# A minibinder for an archaeal acylneuraminate cytidylyltransferase

The target was acylneuraminate cytidylyltransferase from Archaea.

Target sequence: MTQILAIIPARLGSKRIPKKNIKMLYGKPLLAYTIESVKHSHHVNRFVVSTEDKNIAKISQSYDAEVIIRPSELARDESPTEEVIFNVLEQLRMKERYIPEIIILLQPTSPLRTTEDIDNAIGVFSDSLGDSLISVTEYDHTPYWAFRIEKGFLKREFSKEAHARSQVFPKLYRPNGSIFITRVKTFLNIRSFYTNQIIPYIMPRERSIDIDDEFDFSIAEFLIKTGEGKI

Starting binder sequence: NKIEITEKRVKNILKNAKSMAKKGKTNEAKQEMTAIFYQYKGGKKYLEKFLKESKDDELLRLIIKSFLKIKEEER

Structure prediction before any mutation:
């Protein structure tokens, strides 16, 4: 039986939305949407919330989530997510000799990711020869159209030839921040989900909202309230 | 130095932003709304008018309120 650990990183600090992870989103804390989604997964054996904040820990526990308290050094704005994951794995190994085979990272800022998304992503990854899986959504516009402003003028970030080729190539996708999967052995070796063989899990834009500011929060709330199934 | 925005332009911007928001395209919707405040002037009065007129349109009201709230907090 494959041991799959889900990790939900939830620090207190947030710049654009104060205490974003515990702010009420249509009657539940933002964090609770991810906890409830993973709790009902048929494939995830264990899930933990990683936080430095005891109020987030208390709320997580009220939703039946196991909490791993992280050092406050790992809760700064510049703290890499990979170090948070290492901290979780190290604590569980040292305290319990627990070593999962697969880790899945579930960010609370993707509240519209469903239990079905979690289970399907795990299934796709398990049936593949890939090293990792990253959830993605389709771009509306190719990034090769990008310009920067330099000394008052537009300058192409990519070559004119790359832009022309991108107009005839297939669809492009971007990570949506919702689901990352890899094997613990792979993660301990390279410290990343961005491996040589990345399996995509394609999600629609409607379930790909990544909450960064109050507008994102409000639109997510509306979509939850009205039952996004109409889309 | 900014051009005075027309009511028709605000209405079109709101229509586009609403369509994008329904599809989860929140960054694109924000880009549409940014023009009202940063590329033009005089848009606030039309947003307030359309807020009063849009009693039955929850999403449109939500979009308008989000940008009026941000503008008020910036003062």
């Amino acid at each position: 039986m494959t041991q799959i650990l889900a990790i939900i990183p939830a620090r207190l600090g947030s710049k654009r939305i104060p205490k974003k992870n515990i702010k009420m989103l249509y009657g539940k804390p933002l964090l609770a949407y991810t906890i409830e989604s993973v709790k009902h997964s048929h494939h995830v054996n264990r899930f933990v919330v990683s936080t430095e904040d005891k109020n987030i820990a208390k709320i997580s526990q009220s939703y039946d989530a196991e909490v791993i308290i992280r050092p406050s050094e790992l809760a700064r704005d510049e703290s890499p997510t990979e170090e948070v994951i290492f901290n979780v794995l190290e604590q569980l190994r040292m305290k319990e000799r627990y070593i999962p085979e697969i880790i899945i990272l579930l960010q609370p800022t993707s509240p519209l990711r469903t239990t079905e998304d979690i289970d399907n992503a795990i299934g796709v990854f398990s049936d593949s020869l890939g090293d990792s899986l990253i959830s993605v959504t389709e771009y509306d516009h190719t990034p090769y159209w990008a310009f920067r402003i330099e000394k008052g003028f537009l300058k192409r970030e990519f070559s004119k030839e790359a832009h022309a080729r991108s107009q005839v190539f297939p669809k492009l996708y971007r990570p949506n921040g919702s689901i990352f999967i890899t094997r613990v052995k792979t993660f301990l070796n390279i410290r990343s989900f961005y491996t040589n063989q990345i399996i995509p899990y394609i999600m629609p834009r409607e379930r790909s909202i990544d909450i960064d500011d109050e507008f994102d929060f409000s639109i997510a709330e509306f979509l939850i309230k009205t039952g996004e199934g109409k889309i | 130095n900014k051009i005075e925005i027309t009511e028709k332009r605000v209405k079109n911007i709101l229509k586009n932003a609403k369509s994008m928001a329904k599809k989860g395209k929140t960054n694109e919707a924000k880009q549409e709304m940014t023009a009202i405040f940063y590329q033009y002037k005089g848009g606030k009065k039309y947003l307030e008018k359309f807020l009063k007129e849009s009693k039955d349109d929850e999403l449109l009201r939500l979009i308008i309120k989000s940008f009026l709230k941000i503008k008020e907090e910036e003062r």

However plausible they seem, all structures and binding effects described here were computed, not measured.

## The charged edges and the helix 4 face

Round 1 made the change E58L in helix 4 of the binder, where Glu58 lay against target Phe222 and formed a salt bridge with target Lys225. In sum, the prediction was a setback relative to the starting sequence, which remained the working design. The variant could not be placed reliably on the target. Leucine could suit an aromatic neighbour but cannot pair with lysine, so the missing charge was a likely cause.

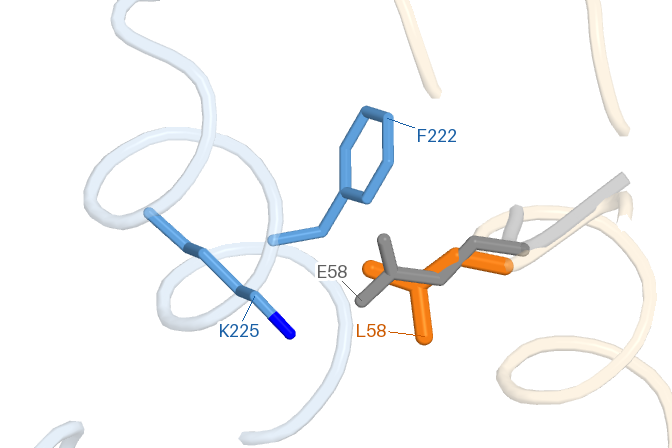
E58L, with the old side chain in gray, the new one in orange, and target Phe222 and Lys225 in blue. Dashes in these pictures mark polar contacts in a single prediction; a bond that most other predictions lack is treated as absent in the text.

Round 2 tried E28M+E58A. Binder Glu28, in helix 2, paired with target Arg205 while sitting near the like charge of target Asp140; Glu58 met target Phe222 and Lys225. The variant was predicted to underperform the working design by a wide margin. No dependable binding mode emerged. Any relief of repulsion from Asp140 was probably outweighed by removing salt bridges on both helices.

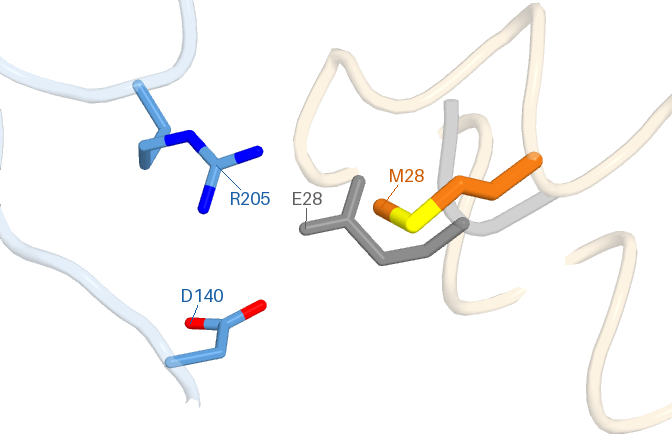
E28M, overlaid on the earlier design's pose, with target Asp140 and Arg205.

Round 3 combined A29E+K30A+E58D. Binder Ala29 and Lys30 both rested on target Phe215, Lys30 also bridged to target Asp213 and Asp216, and Glu58 paired with target Lys225. The combination seemed to hurt modelled binding severely, leaving the binder's position uncertain. Adding an acid and removing a lysine beside an acidic patch plausibly caused repulsion, though the shorter reach of Asp58 may also have mattered.

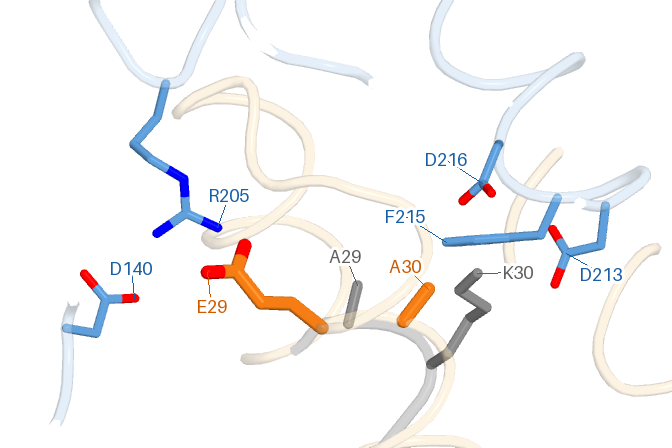
A29E and K30A, overlaid on the earlier pose, near target Asp213, Phe215 and Asp216.

Round 4 introduced L59I+L62K in helix 4, where Leu59 contacted target Phe222 and Leu62 contacted target Ser218. The computed effect was to reduce binding greatly, and no trustworthy complex resulted. Lysine may have put a charge where the helices needed to pack closely, but the altered branching at position 59 could not be excluded.

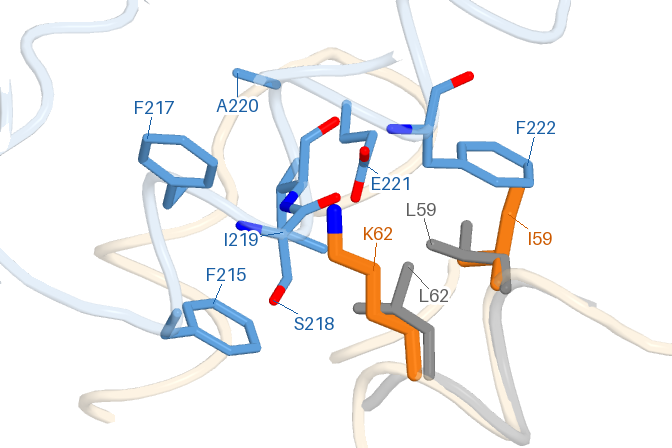
L59I and L62K, overlaid on the earlier pose, near target Phe215, Ser218, Ile219 and Phe222.

Round 5 tested K22Y+E58P+L62H. Binder Lys22, in helix 1, only grazed target Glu206 and Leu223, while Glu58 and Leu62 lay along target Ser218, Phe222 and Lys225. What these changes did was cut predicted binding sharply. The contacts could not be established. Proline removed the Lys225 charge partner and histidine made a packing site more polar, either of which could have contributed.

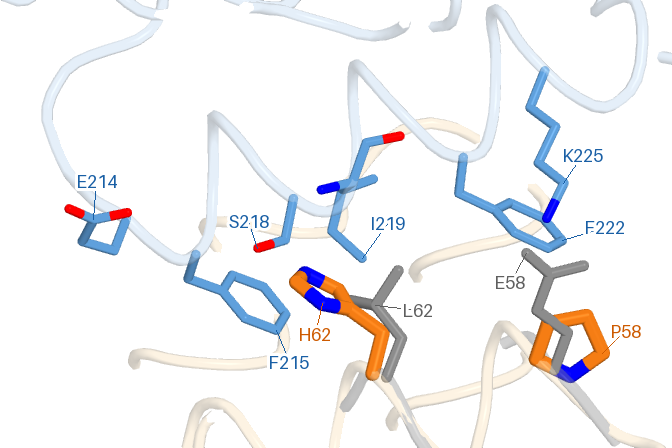
E58P and L62H, overlaid on the earlier pose, near target Ser218, Phe222 and Lys225.

Round 6 made K22R+E28K+L62H, altering the binder's marginal Lys22, its partner for target Arg205, and its contact with target Ser218. Expected affinity fell far below that of the working design, and the binder had no well-defined placement. Lys28 would suit target Asp140 but probably repel Arg205, although its effect was not separated from the others.

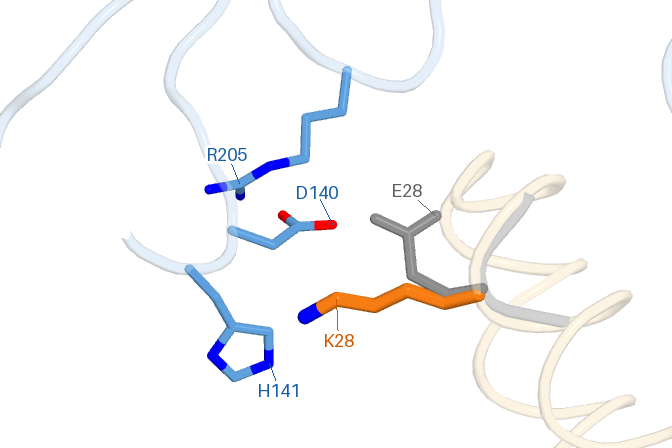
E28K with target Asp140, His141 and Arg205.

Round 7 tried K23T+E28R. Binder Lys23 shared a backbone-to-backbone hydrogen bond with target Glu206, and Glu28 paired with target Arg205. The computed result amounted to a major setback, with no credible bound arrangement. A backbone bond needs no particular side chain, so suspicion fell more on the charge reversal, though threonine could have disturbed helix 1. The starting sequence was still the working design.

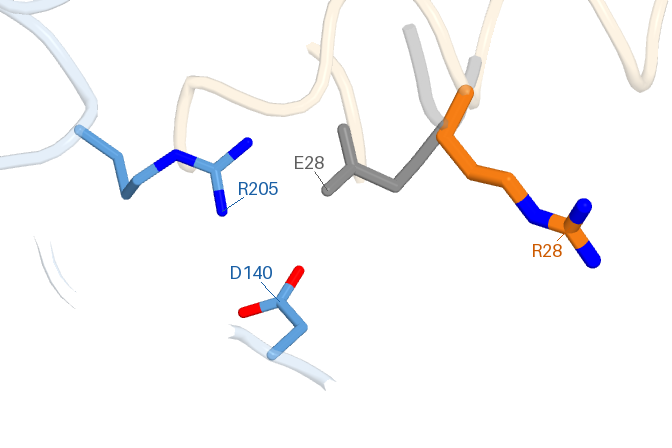
E28R, overlaid on the earlier pose, with target Asp140 and Arg205.

## Along the target helix from Glu214 to Leu223

Round 8 made I36L+L62I. Binder Ile36, in helix 2, had no persistent target contact, and Leu62 touched target Ser218. The variant outperformed the working design in the predictions and took its place. Ile62 kept Ser218 and also reached target Phe222, while Leu36 stayed out of contact. Isoleucine's shape probably fitted this stretch of helix better, although Leu36 may have helped within the binder.

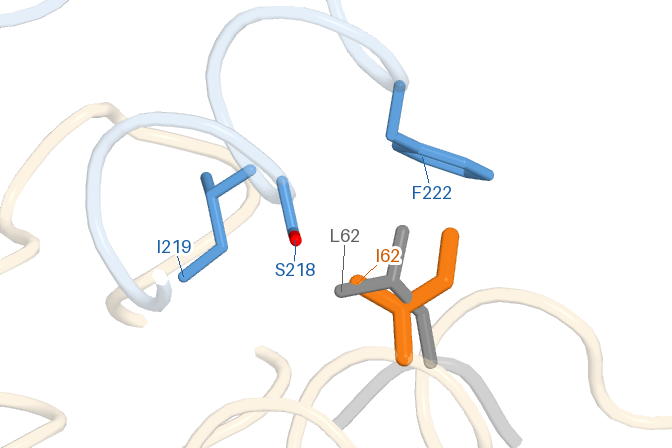
L62I with target Ser218, Ile219 and Phe222.

Round 9 tested K22L+K69M. In the new working design, Lys22 brushed target Leu223 and Glu228, and Lys69 in helix 4 lay against target Glu214. The pair appeared to hurt predicted binding badly, and no reliable complex was obtained. Both changes removed positive charge near target acids, which may have weakened the attraction.

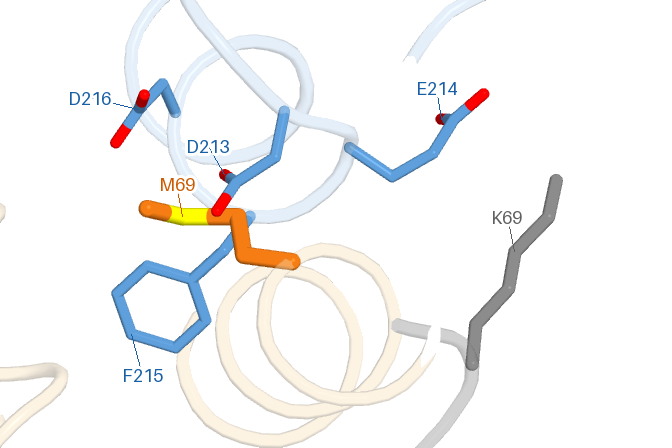
K69M, overlaid on the earlier pose, with target Asp213, Glu214, Phe215 and Asp216.

Round 10 tried T6S+K69M, pairing the same change beside target Glu214 with one at binder Thr6, a loop residue without lasting target contact. The modelled effect was again to reduce binding greatly, with the placement unresolved. The shared K69M became the likelier cause of both losses: methionine resembles lysine's hydrocarbon stem but lacks the charge that complements this acidic region.

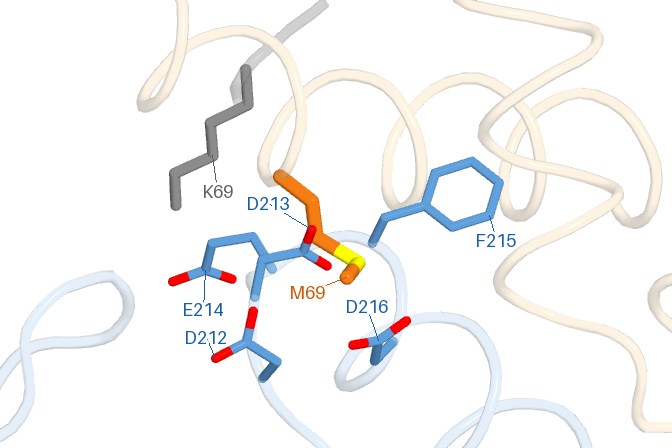
K69M, overlaid on the earlier pose, near target Asp212, Asp213, Glu214 and Asp216.

Round 11 combined K22L+R61Q+E73R. Binder Lys22 skimmed target Leu223 and Glu228; in helix 4, Arg61 had no regular target partner and Glu73 lightly touched target Arg16 and Glu214. Together they boosted predicted binding, and all were carried forward. Leu22 made glancing contact with target Glu206, Phe222, Leu223 and Glu228. Gln61 and Arg73 held no steady contacts, and Ile62 lost target Ser218. Leucine near nonpolar residues and the removal of an acid near Glu214 were both plausible benefits, but neither was isolated.

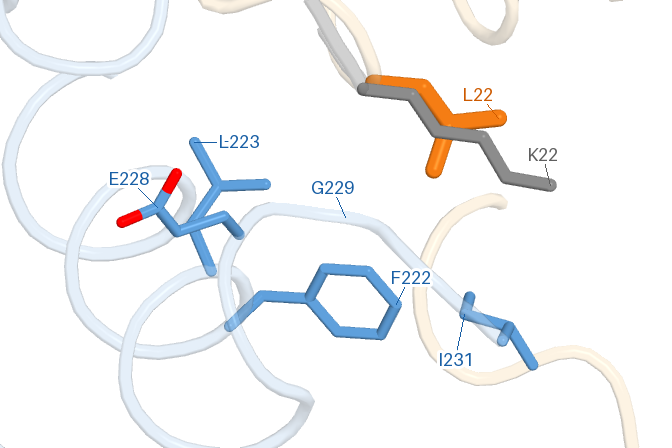
K22L near target Phe222, Leu223 and Glu228.

## The Phe215 patch and the helices around it

Round 12 introduced T26S+S66L. Binder Thr26, in helix 2, nestled among target Ile209, Phe215 and Ile219 and hydrogen-bonded to target Asp216; Ser66 met Phe215 from helix 4. Predicted affinity fell steeply, and no convincing binding mode remained. Serine at 26 kept a hydroxyl but gave up a packing methyl group, while leucine at 66 may have crowded Phe215.

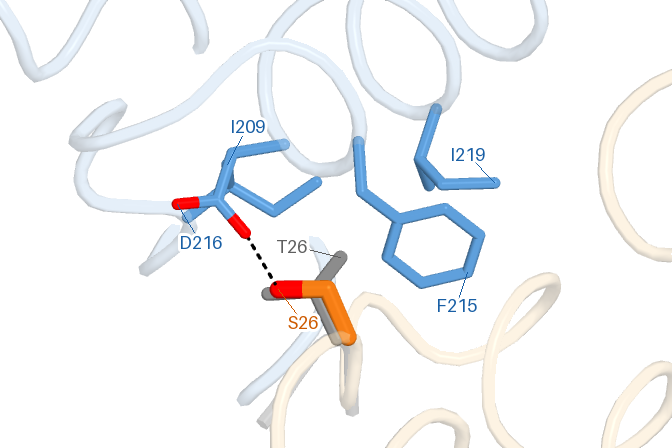
T26S with target Ile209, Phe215, Asp216 and Ile219.

Round 13 made the single change F37Y at a helix 2 position with no sustained target contact. The computed verdict was an improvement, and Tyr37 entered the working design. It made no steady contact either, but binder Met33 now met target Phe215, Ile62 met target Ser218, and Lys69 met target Glu214. Thr26 stopped packing against Phe215, as did Glu58 against target Lys225, though that salt bridge survived. The added hydroxyl presumably acted indirectly, perhaps by adjusting how the helices sat.

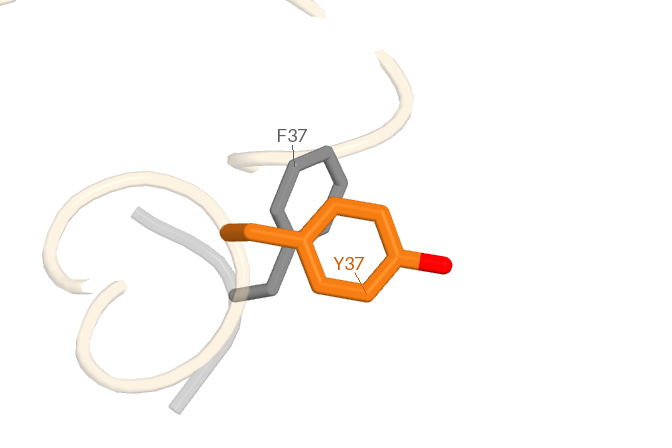
F37Y, with no target residue close enough to be drawn.

Round 14 tested T26I+F67H. Binder Thr26 now touched target Ile209 and Ile219 and hydrogen-bonded to target Asp216, while Phe67 in helix 4 leaned on target Phe215. The variant was computed to underperform the working design severely. Ile26 contacted all of these target residues but could not form the hydrogen bond, and His67 lost contact. Binder Ala29 and Met33 also left Phe215, and Lys23 lost its backbone bond to target Glu206, although Glu58 regained packing with target Lys225. Extra nonpolar contact at 26 apparently could not offset the lost hydrogen bonds and aromatic packing.

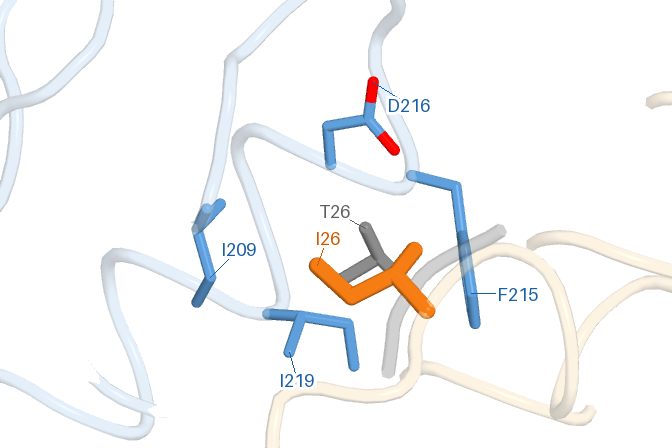
T26I with target Ile209, Phe215, Asp216 and Ile219.

Round 15 tried K71L in helix 4, where Lys71 had no stable contact with the target. The change seemed to hurt modelled binding and was dropped. Leu71 likewise stayed clear, yet binder Met33 and Phe67 lost target Phe215, and Lys69 lost target Glu214. Thr26 gained packing against target Phe215 and Asp216, and Lys30 against target Asp213. A shifted helix or reduced positive charge might have been responsible; the contacts gave no direct explanation.

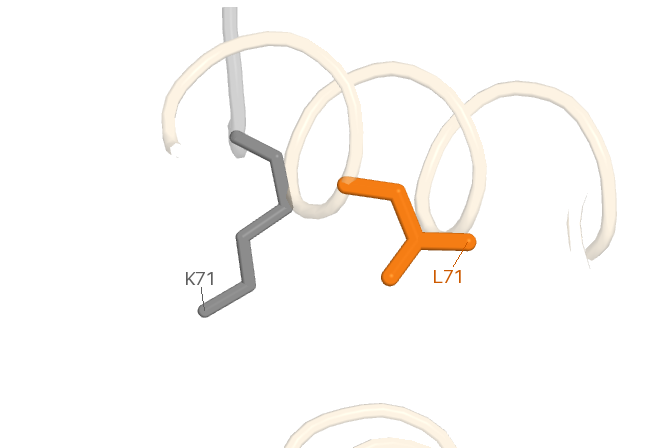
K71L, with the old binder overlaid on the new pose and no target residue near enough to draw.

## The polar rim and the positions behind it

Round 16 made K25H+R73H. Binder Lys25, in a loop, lay against target Arg205 and formed a salt bridge with target Asp140. Arg73 by now touched target Pro18 and hydrogen-bonded to the backbone of target Arg16. The predicted effect was to reduce binding. His25 kept both neighbours but exchanged the salt bridge for a hydrogen bond, and His73 had no lasting contact. Shorter and mostly neutral, histidine was probably a weak substitute at one or both sites.

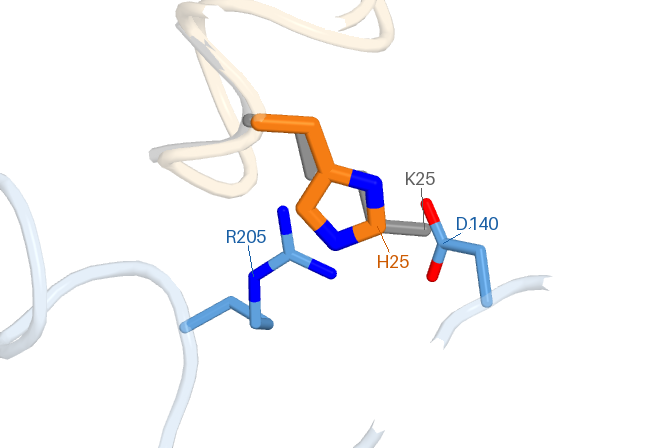
K25H with target Asp140 and Arg205.

Round 17 tested K30F+E58P. Binder Lys30 bridged to target Asp213 and Asp216 while touching Phe215, and Glu58 bridged to target Lys225 while touching Phe222. What the pair did was lower computed binding, so the working design stood. Phe30 retained Phe215, Pro58 only grazed Phe222, and binder Lys69 lost target Glu214. Nonpolar contact alone seemed unable to replace the vanished salt bridges.

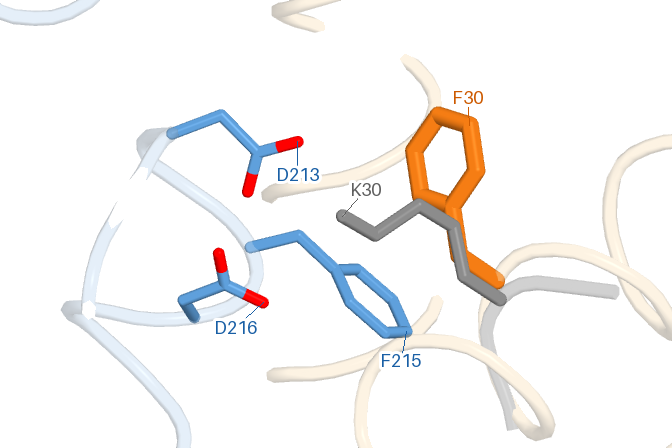
K30F with target Asp213, Phe215 and Asp216.

Round 18 introduced T34N+F50L, in binder helices 2 and 3; neither original residue consistently touched the target. Predicted affinity rose, and both changes were kept. The new residues also stayed off the interface, but Leu22 settled against target Phe222 and Thr26 against target Phe215 and Asp216, while Met33 left Phe215. A subtle repacking of the binder was a possible reason, with neither change individually credited.

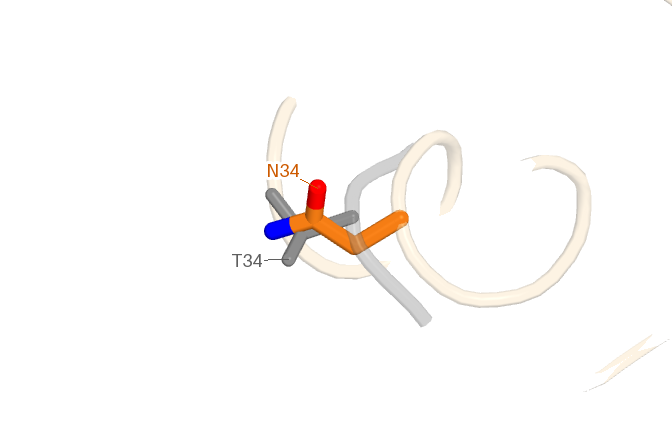
T34N, with no target residue close enough to be drawn.

## The interface as a whole

The best design came from round 18 and carried K22L+T34N+I36L+F37Y+F50L+R61Q+L62I+E73R. It was predicted to bind far better than the starting sequence, with a confidently modelled interface.

Final binder sequence: NKIEITEKRVKNILKNAKSMALKGKTNEAKQEMNALYYQYKGGKKYLEKLLKESKDDELLQIIIKSFLKIKERER

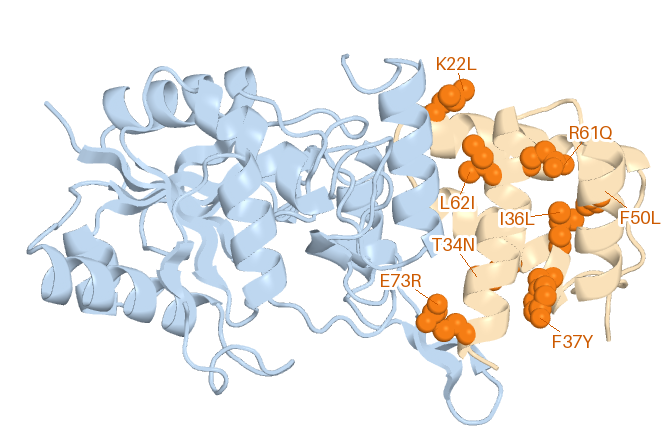
The final complex, with the target in pale blue, the binder in pale orange, and side chains that differ from the start as orange spheres.

The predictions favored a close, largely nonpolar fit over target Phe215, Ile219 and Phe222. On the binder, small Ala29 and Ser66 joined larger Ile63, Phe67 and Ile70 around Phe215, Ala21 met Ile219, and aliphatic Leu22, Leu59 and Ile62 gathered at Phe222. Threonine at 26 offered both packing and a hydrogen bond to target Asp216.

Around that core, they favored complementary charges: binder Lys25 for target Asp140, Glu28 for target Arg205, Lys30 for target Asp213 and Asp216, Glu58 for target Lys225, and Lys69 beside target Glu214. The backbone of binder Lys23 bonded to that of target Glu206, and binder Arg73 reached the backbone of target Arg16.

They disfavored designs that neutralized or reversed those charges, put lysine or histidine at 62, replaced Thr26, enlarged Ser66 or made position 67 polar, although most of that evidence came from combined changes. Positions off the interface mattered too, with tyrosine preferred to phenylalanine at 37 and lysine to leucine at 71. Every predicted gain left the salt-bridging residues in place and adjusted the side chains beside or behind them.